Biochemist: A phenylalanine flanked by isoleucines and a methionine marks the site on this target, an HK97 gp10 family phage protein. The binder is a 64-residue miniprotein.

Target: MAYFSDMSQLEKEIKKQSINALKDDVSRVIKDELKKQVLDKVYSHQPSNRYQRAYELLKSIEVGDVKEENGMYIAQVYFNPDLTHESWWGSNKLGIKEGEQVGMNYIAQWLNEGKNIFAPHTKDFIENTEIELKNTKSAINAFIGYMRSKGIKII

Starting design: EIEFTLEELLKLIKEKYGNDEDVSKEVDKFLEEIKNEDDENEIIFKAFTLFLKFQGLKKKKKKK

Folding the sequences together gives this model.
């Protein structure tokens, strides 16, 4: 069994593959679970067309770059704000006028908070995503699986 | 191809960084955290997190 004789090279390789694990397999698992929860909460219960324009919210879920902050690496999964939908209502609190193009990030927030009085059942899909990922440990397992696929194992 | 045991990882950390009080404190915290942990993958994940922390890196998951 060969080990790195230079700790610096070991640290660099583990850092490199950890970032790749976050960007690839971990983000994919998070994105897939978020999509599942959006399908379950937003699309499964009603035929309303107010927030289901060709699955715009679902299609807006994207993986971002991995952020590095003080030695922390952060996977990002978000609702793309550049994908927009025309608001059929206004909100003085949000500064939104009726008929204004509204980014999917705001629509996701509005639905997740249960503020659509016609469809309050859409709430909590972000929180449910967190709960399901914690309960199944799927993000942790994806990280470890990725590292193993690159030949990095802790036994 | 990199393969090591948890004990080997801890030995490497202590040999390289063992003179640092903050490193010793984090190793002790890790050992306490895994003492009652039955899930091997949780232990392995925490070991990776510990190793990355000493490079000034900390892995955390963010959702949104």
């Amino acid at each position: 069994m060969a080990y790195f004789s230079d700790m610096s090279q070991l640290e660099k390789e583990i850092k490199k593959q950890s970032i790749n694990a976050l960007k690839d397999d971990v983000s994919r698992v998070i994105k897939d679970e978020l999509k599942k929860q959006v399908l379950d909460k937003v699309y499964s219960h009603q035929p309303s067309n107010r927030y289901q324009r060709a699955y715009e919210l679902l299609k807006s879920i994207e993986v971002g770059d991995v952020k590095e902050e003080n030695g922390m690496y952060i996977a990002q999964v978000y609702f793309n704000p550049d994908l927009t939908h025309e608001s059929w209502w206004g909100s003085n609190k949000l500064g939104i006028k009726e008929g204004e193009q509204v980014g999917m990030n705001y629509i996701a927030q509005w639905l997740n908070e249960g503020k659509n009085i016609f469809a309050p059942h859409t709430k909590d899909f972000i929180e449910n995503t967190e709960i399901e990922l914690k309960n199944t440990k799927s993000a942790i397992n994806a990280f470890i699986g990725y590292m193993r696929s690159k030949g990095i194992k802790i036994i | 191809e990199i393969e090591f045991t948890l004990e080997e990882l801890l030995k490497l950390i202590k040999e390289k960084y063992g003179n640092d009080e903050d490193v010793s404190k984090e190793v002790d915290k890790f050992l306490e955290e895994i003492k009652n942990e039955d899930d091997e993958n949780e232990i392995i994940f925490k070991a990776f997190t510990l190793f990355l922390k000493f490079q000034g890196l900390k892995k955390k998951k963010k959702k949104k």

Structural biologist: That residue is the target's Phe143. All the structures and binding outcomes we discuss come from computation, not measurement.

Biochemist: Every mutation is in the binder. Is binding lower or higher after L57K+K59E+K64Q?

Structural biologist: Near the binder's tail, Leu57 contacts target Lys15 and Tyr73, Lys59 meets Phe143, and Lys64 makes a backbone hydrogen bond to Val77. Predicted binding is essentially the same, so the start remains our working design. The variant has no reliable pose to explain why.

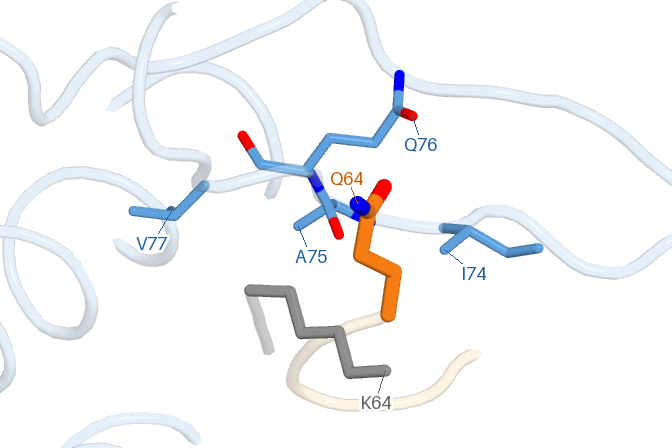
K64Q near target Gln76 and Val77, overlaid on the earlier pose, with the old side chain gray, the new one orange and target residues blue. These views use one predicted model apiece and draw its polar contacts as dashes; the text follows the consensus of the predictions, so the two can differ.

Biochemist: Does K63A make the binder stick better?

Structural biologist: Lys63, at the end of the third helix, rests against target Glu130. No, predicted binding stays roughly where it was. The new pose is uncertain, but that lysine seems dispensable.

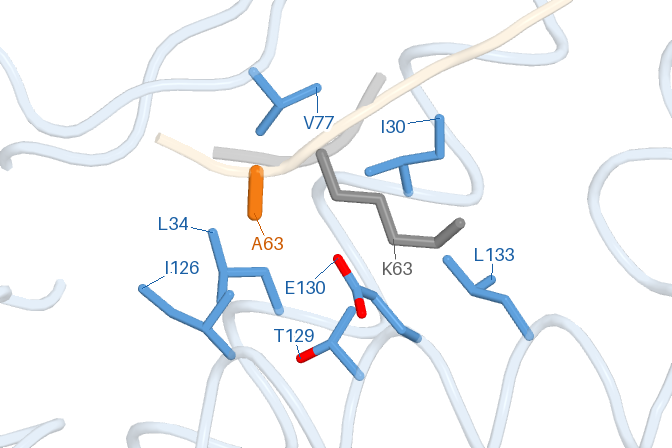
K63A with target Ile126, Thr129 and Glu130.

Biochemist: Is I2L+K16F+F51H likely to strengthen binding?

Structural biologist: Ile2 pairs with the target's terminal strand and contacts its Phe4, Leu10, Glu13 and Ile152. Lys16, in the first helix, meets target Met7, while Phe51, in the third, covers Met7, Leu10, Glu11 and Ile14. No, the prediction is weaker binding, without a dependable pose. Polar histidine may suit that greasy patch poorly, though any of the three could be responsible.

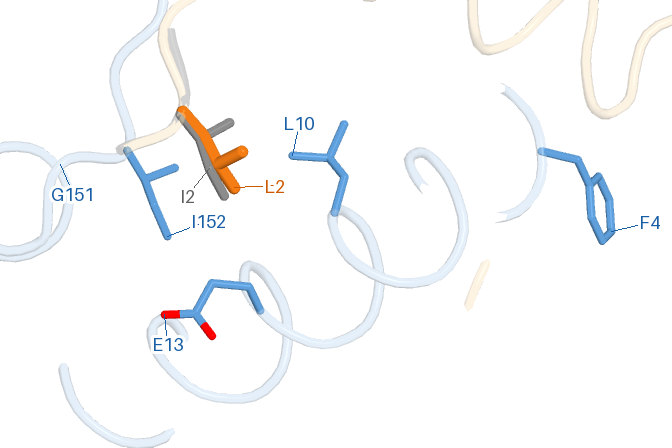
I2L with target Phe4, Leu10, Glu13 and Ile152.

Biochemist: Would K64T help or hurt?

Structural biologist: Lys64 bonds to target Val77 through its backbone. Neither, really, in the model. Threonine only grazes target Val77 and Ile126, suggesting that the tip contributes little.

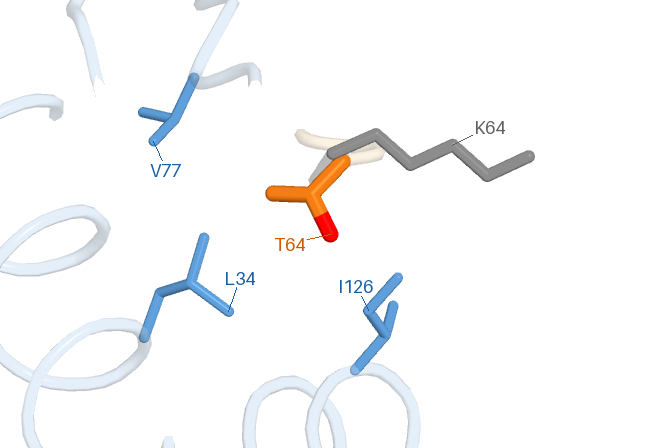
K64T with target Leu34, Val77 and Ile126.

Biochemist: Is binding lower or higher with F48D+K58R+K59L?

Structural biologist: Phe48, midway along the third helix, nestles among target Phe143, Met147, Ile152 and Ile154. Lys58 makes backbone bonds to target Gly71 and Tyr73, and Lys59 touches Phe143. Binding is predicted to be lower. No clear pose emerges, but burying a charged aspartate is costly, so I suspect F48D without being able to isolate it.

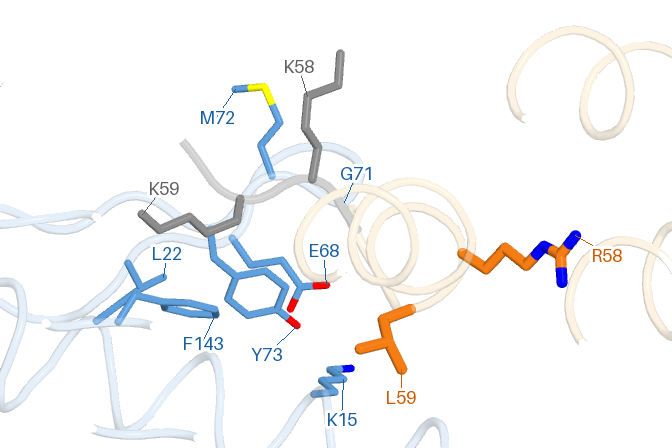
K59L and K58R overlaid on the earlier pose, near target Gly71, Tyr73 and Phe143.

Biochemist: Does F4V+L9S+K64P give a better grip?

Structural biologist: The binder's Phe4 contacts target Ile14 and Ile154, with backbone bonds to Lys153 and Ile155. Leu9, in the first helix, brushes target Ile154, and Lys64 bonds to Val77. No, computed binding is worse and the pose unresolved. Shrinking both Phe4 and Leu9 may leave too little nonpolar support behind the binder's strand.

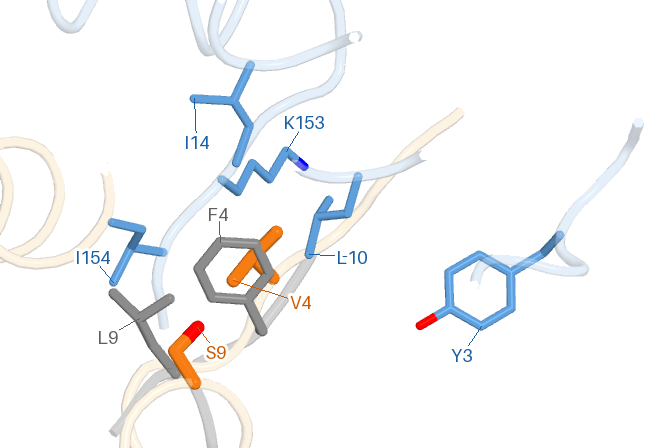
F4V and L9S with target Leu10, Ile14 and Ile154.

Biochemist: Is F4M+K16R+Q55M likely to tighten the complex?

Structural biologist: Besides the Phe4 contacts just described, Lys16 touches target Met7, and Gln55, in the third helix, lies against target Glu11 and hydrogen-bonds to its backbone. Yes, binding is predicted to improve, and this becomes the working design. Met4 keeps the strand bonds and contacts target Leu10 and Ile154. Arg16 adds a salt bridge to target Glu11, Met55 rests on that glutamate, and Phe48 gains target Ile144. The bridge and flexible nonpolar packing may both help.

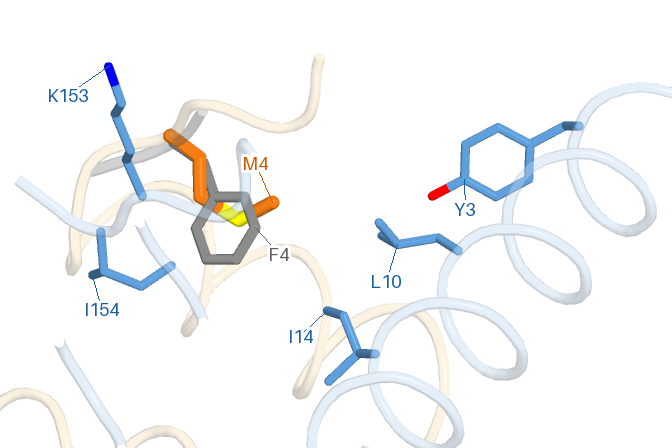
F4M with target Leu10, Ile14, Lys153 and Ile154.

Biochemist: Would E1A+L12E+E15Y help or hurt?

Structural biologist: Glu1 skims target Gly151. In the first helix, Leu12 leans on target Met7 and Glu15 hydrogen-bonds to target Tyr3. The model says they hurt, and offers no trustworthy pose. Placing a charge against methionine or losing the hydrogen bond could explain it.

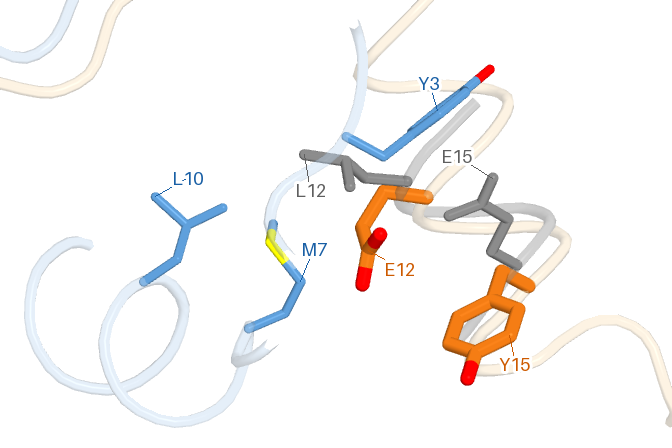
L12E and E15Y with target Tyr3, Met7 and Leu10.

Biochemist: Does F51L alone lower or raise binding?

Structural biologist: Phe51 now covers target Met7, Glu11 and Ile14. Neither; the prediction is about the same, and phenylalanine stays. Leucine keeps only Ile14, and binder Met4 loses target Ile154. Apparently a smaller hydrophobic side chain suffices here.

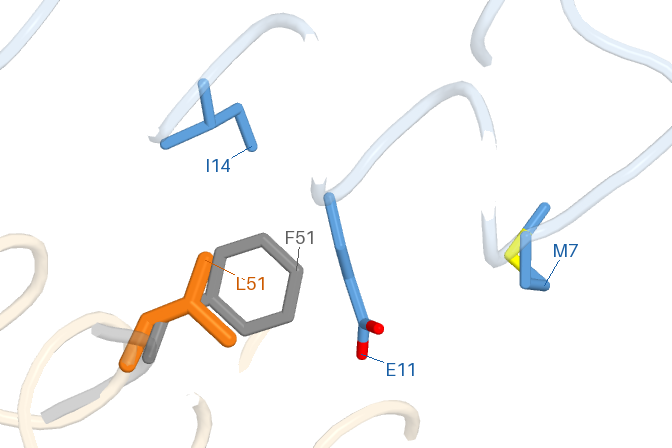
F51L with target Met7, Glu11 and Ile14.

Biochemist: Does D39G+F45V+F48W improve the binder's hold?

Structural biologist: Asp39, in a loop, forms a salt bridge with target Lys137. On the third helix, Phe45 contacts target Ile140 and Phe143, and Phe48 fills the neighboring hydrophobic pocket. No, predicted binding is far worse. With no credible pose, I can only infer that tryptophan may crowd the pocket, while valine gives up packing and glycine removes the bridge.

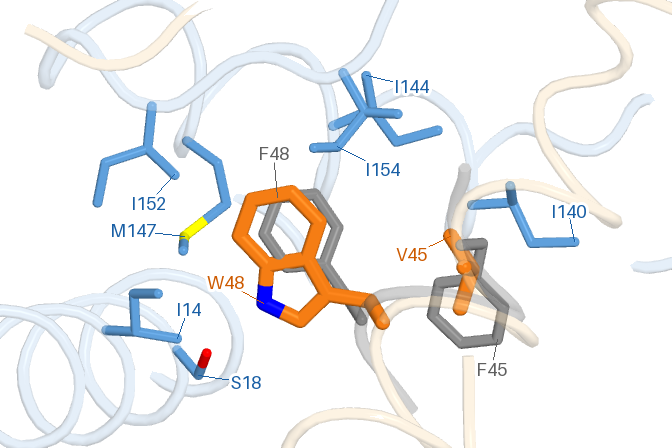
F48W and F45V with target Ile140, Ile144, Met147 and Ile154.

Biochemist: Is L52Y likely to strengthen binding?

Structural biologist: Leu52, a helical turn beyond Phe48, sits against target Ser18. No, it probably weakens binding, according to the model. The pose is uncertain, but the single mutation suggests that tyrosine's ring or hydroxyl fits poorly against this target helix.

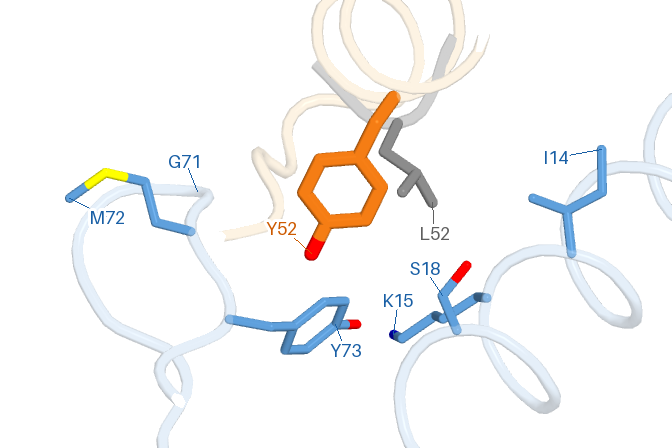
L52Y with target Lys15, Ser18 and Tyr73.

Biochemist: Would G56A help or hurt the interaction?

Structural biologist: Gly56, in the third helix, has no steady target contact in the working design. The mutation is predicted to help, so it carries forward. Alanine only skims target Glu68 and Gly71, but the pose shifts. Leu52 gains target Tyr73, Leu57 and Lys60 lose backbone bonds to the target, and Lys59 approaches the like-charged target Lys15. Those mixed changes don't explain the gain; alanine may simply steady the helix better than glycine.

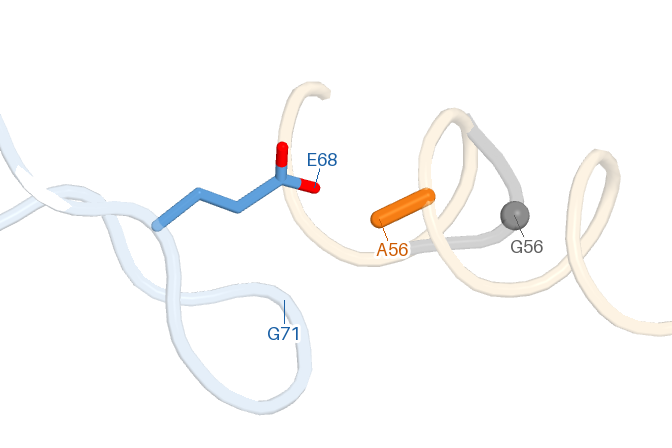
G56A with target Glu68 and Gly71.

Biochemist: Is binding lower or higher after E42P+F48D+F51I?

Structural biologist: Glu42, early in the third helix, contacts target Ile140 and forms a salt bridge with Lys137. Phe48 occupies the pocket, and Phe51 covers target Met7, Glu11 and Ile14. Predicted binding is far lower, with no convincing pose. Aspartate again puts charge among hydrophobic residues, while proline removes a bridge and may distort the helix. Their shares can't be separated from isoleucine's.

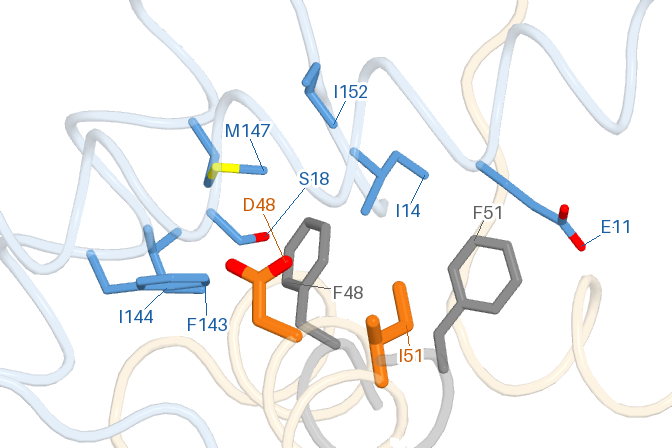
F48D and F51I overlaid on the earlier pose, with target Ile14, Phe143 and Met147.

Biochemist: Does E3H+L9F make it stick better?

Structural biologist: Glu3, on the binder's strand, lies against target Lys153 and Ile155, while Leu9 hardly reaches Ile154. Yes, computed binding improves, and both join the working design. His3 retains target Lys153, and Phe9 packs against target Ile14 and Ile154. Leu6 also gains Ile154, though Met4 loses target Leu10. The larger ring plausibly fills spare space, but histidine may contribute too.

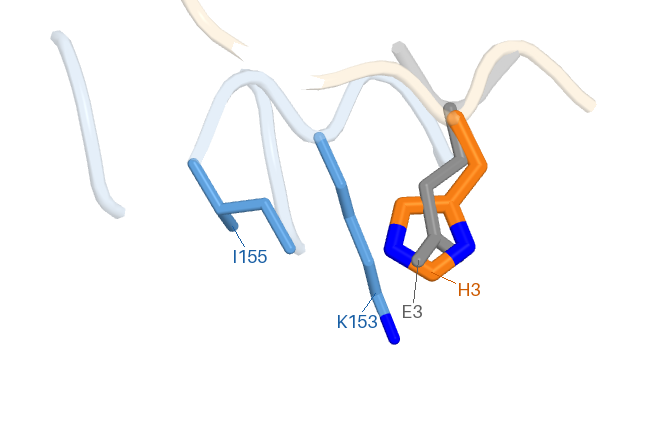
E3H with target Lys153 and Ile155.

Biochemist: Is E1S+I34V+I44A likely to strengthen binding?

Structural biologist: Glu1 grazes target Gly151, Ile34 in the second helix makes no lasting target contact, and Ile44 in the third meets target Ile144 and Ile154. Yes, the model favors it, and all three are kept. Ser1 and Val34 change little in their contacts, and Ala44 retains only Ile144. Binder Leu6, Phe9 and Ile43 now pack against target Ile155, although Leu6 loses its backbone bond there and its Ile154 contact, and Phe9 loses Ile14. Alanine may make room for the target's tail, but it isn't tested alone.

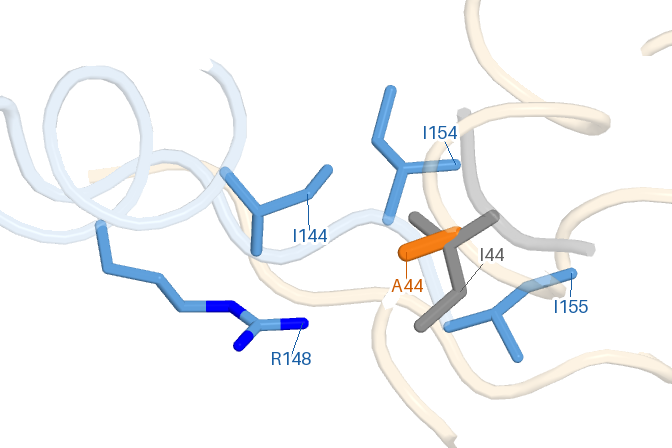
I44A with target Ile144, Arg148, Ile154 and Ile155.

Biochemist: Would K60R help or hurt?

Structural biologist: Lys60, late in the third helix, hydrogen-bonds to target Asn70. Neither, by prediction, so lysine stays. Arginine makes only glancing contact with Asn70, which suggests that the bond matters little.

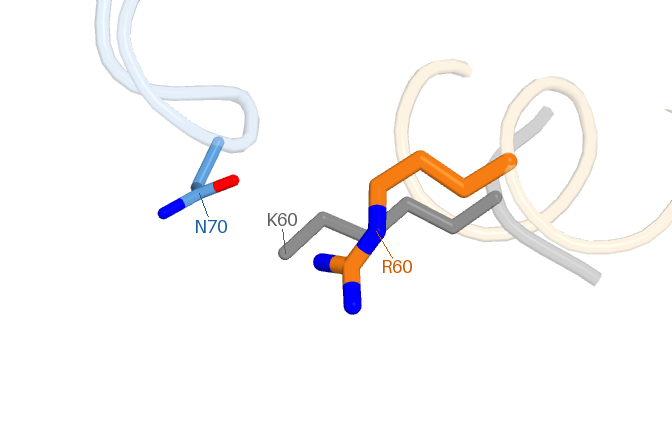
K60R with target Asn70.

Biochemist: Is binding lower or higher with L6V+N19K+F51L?

Structural biologist: Leu6, in the first helix, contacts target Ile155, loop residue Asn19 has no steady target partner, and Phe51 meets target Glu11, Ile14 and Ile154. Predicted binding is essentially unchanged, so the working design stands. Val6 touches target Ile154 and Ile155, Lys19 finds no partner, and Leu51 keeps Glu11 and Ile14. Phe9 and Met55 gain target Ile14 and Lys15 respectively, while Phe9 and Ile43 lose Ile155 and Ala44 loses Ile144. These exchanges may cancel out.

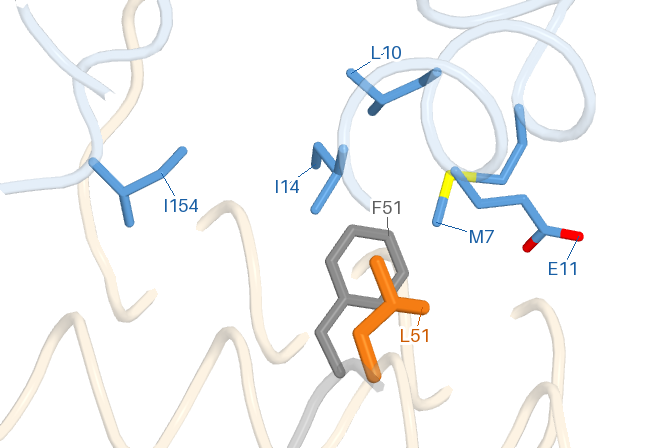
F51L with target Glu11, Ile14 and Ile154.

Biochemist: Which design comes out best overall?

Structural biologist: The one carrying E1S+E3H+F4M+L9F+K16R+I34V+I44A+Q55M+G56A. It is predicted to bind far better than the start, with a confidently modelled interface.

Final design: SIHMTLEEFLKLIKERYGNDEDVSKEVDKFLEEVKNEDDENEIAFKAFTLFLKFMALKKKKKKK

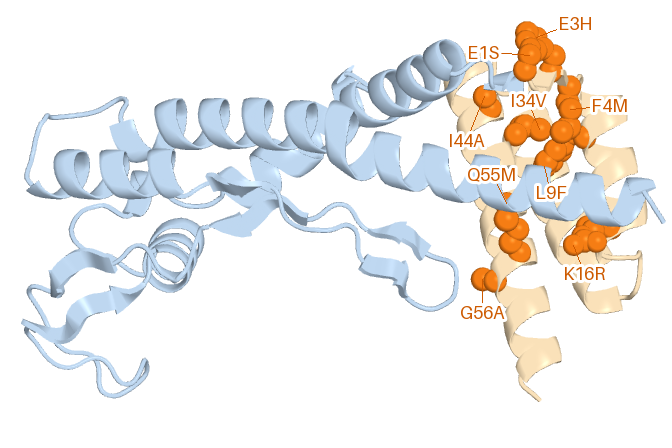
The final complex, with the target pale blue, the binder pale orange and side chains that differ from the start as orange spheres.

Biochemist: So what does this target want from a binder?

Structural biologist: The predictions favor a hydrophobic helix face beside a short paired strand. Binder Phe48 sits centrally among target Ile14, Phe143, Ile144, Met147, Ile152 and Ile154, with Phe45 alongside. Binder Ile2 and Met4 pair with the target's terminal strand, backed by nonpolar Leu6 and Phe9. Position 51 accepts phenylalanine or leucine, position 52 prefers leucine to tyrosine, and position 56 prefers alanine to glycine. Methionine at 55 and a small residue at 44 belong to favorable combinations. Around the rim, the best model pairs binder Arg16 with target Glu11, and binder Asp39 and Glu42 with target Lys137.

The predictions argue against aspartate or tryptophan at 48, shrinking 45, proline at 42, and polar replacements at 9, 12 or 51, although each appears only alongside other mutations. Varying the lysines at 60, 63 and 64 individually brings no predicted gain.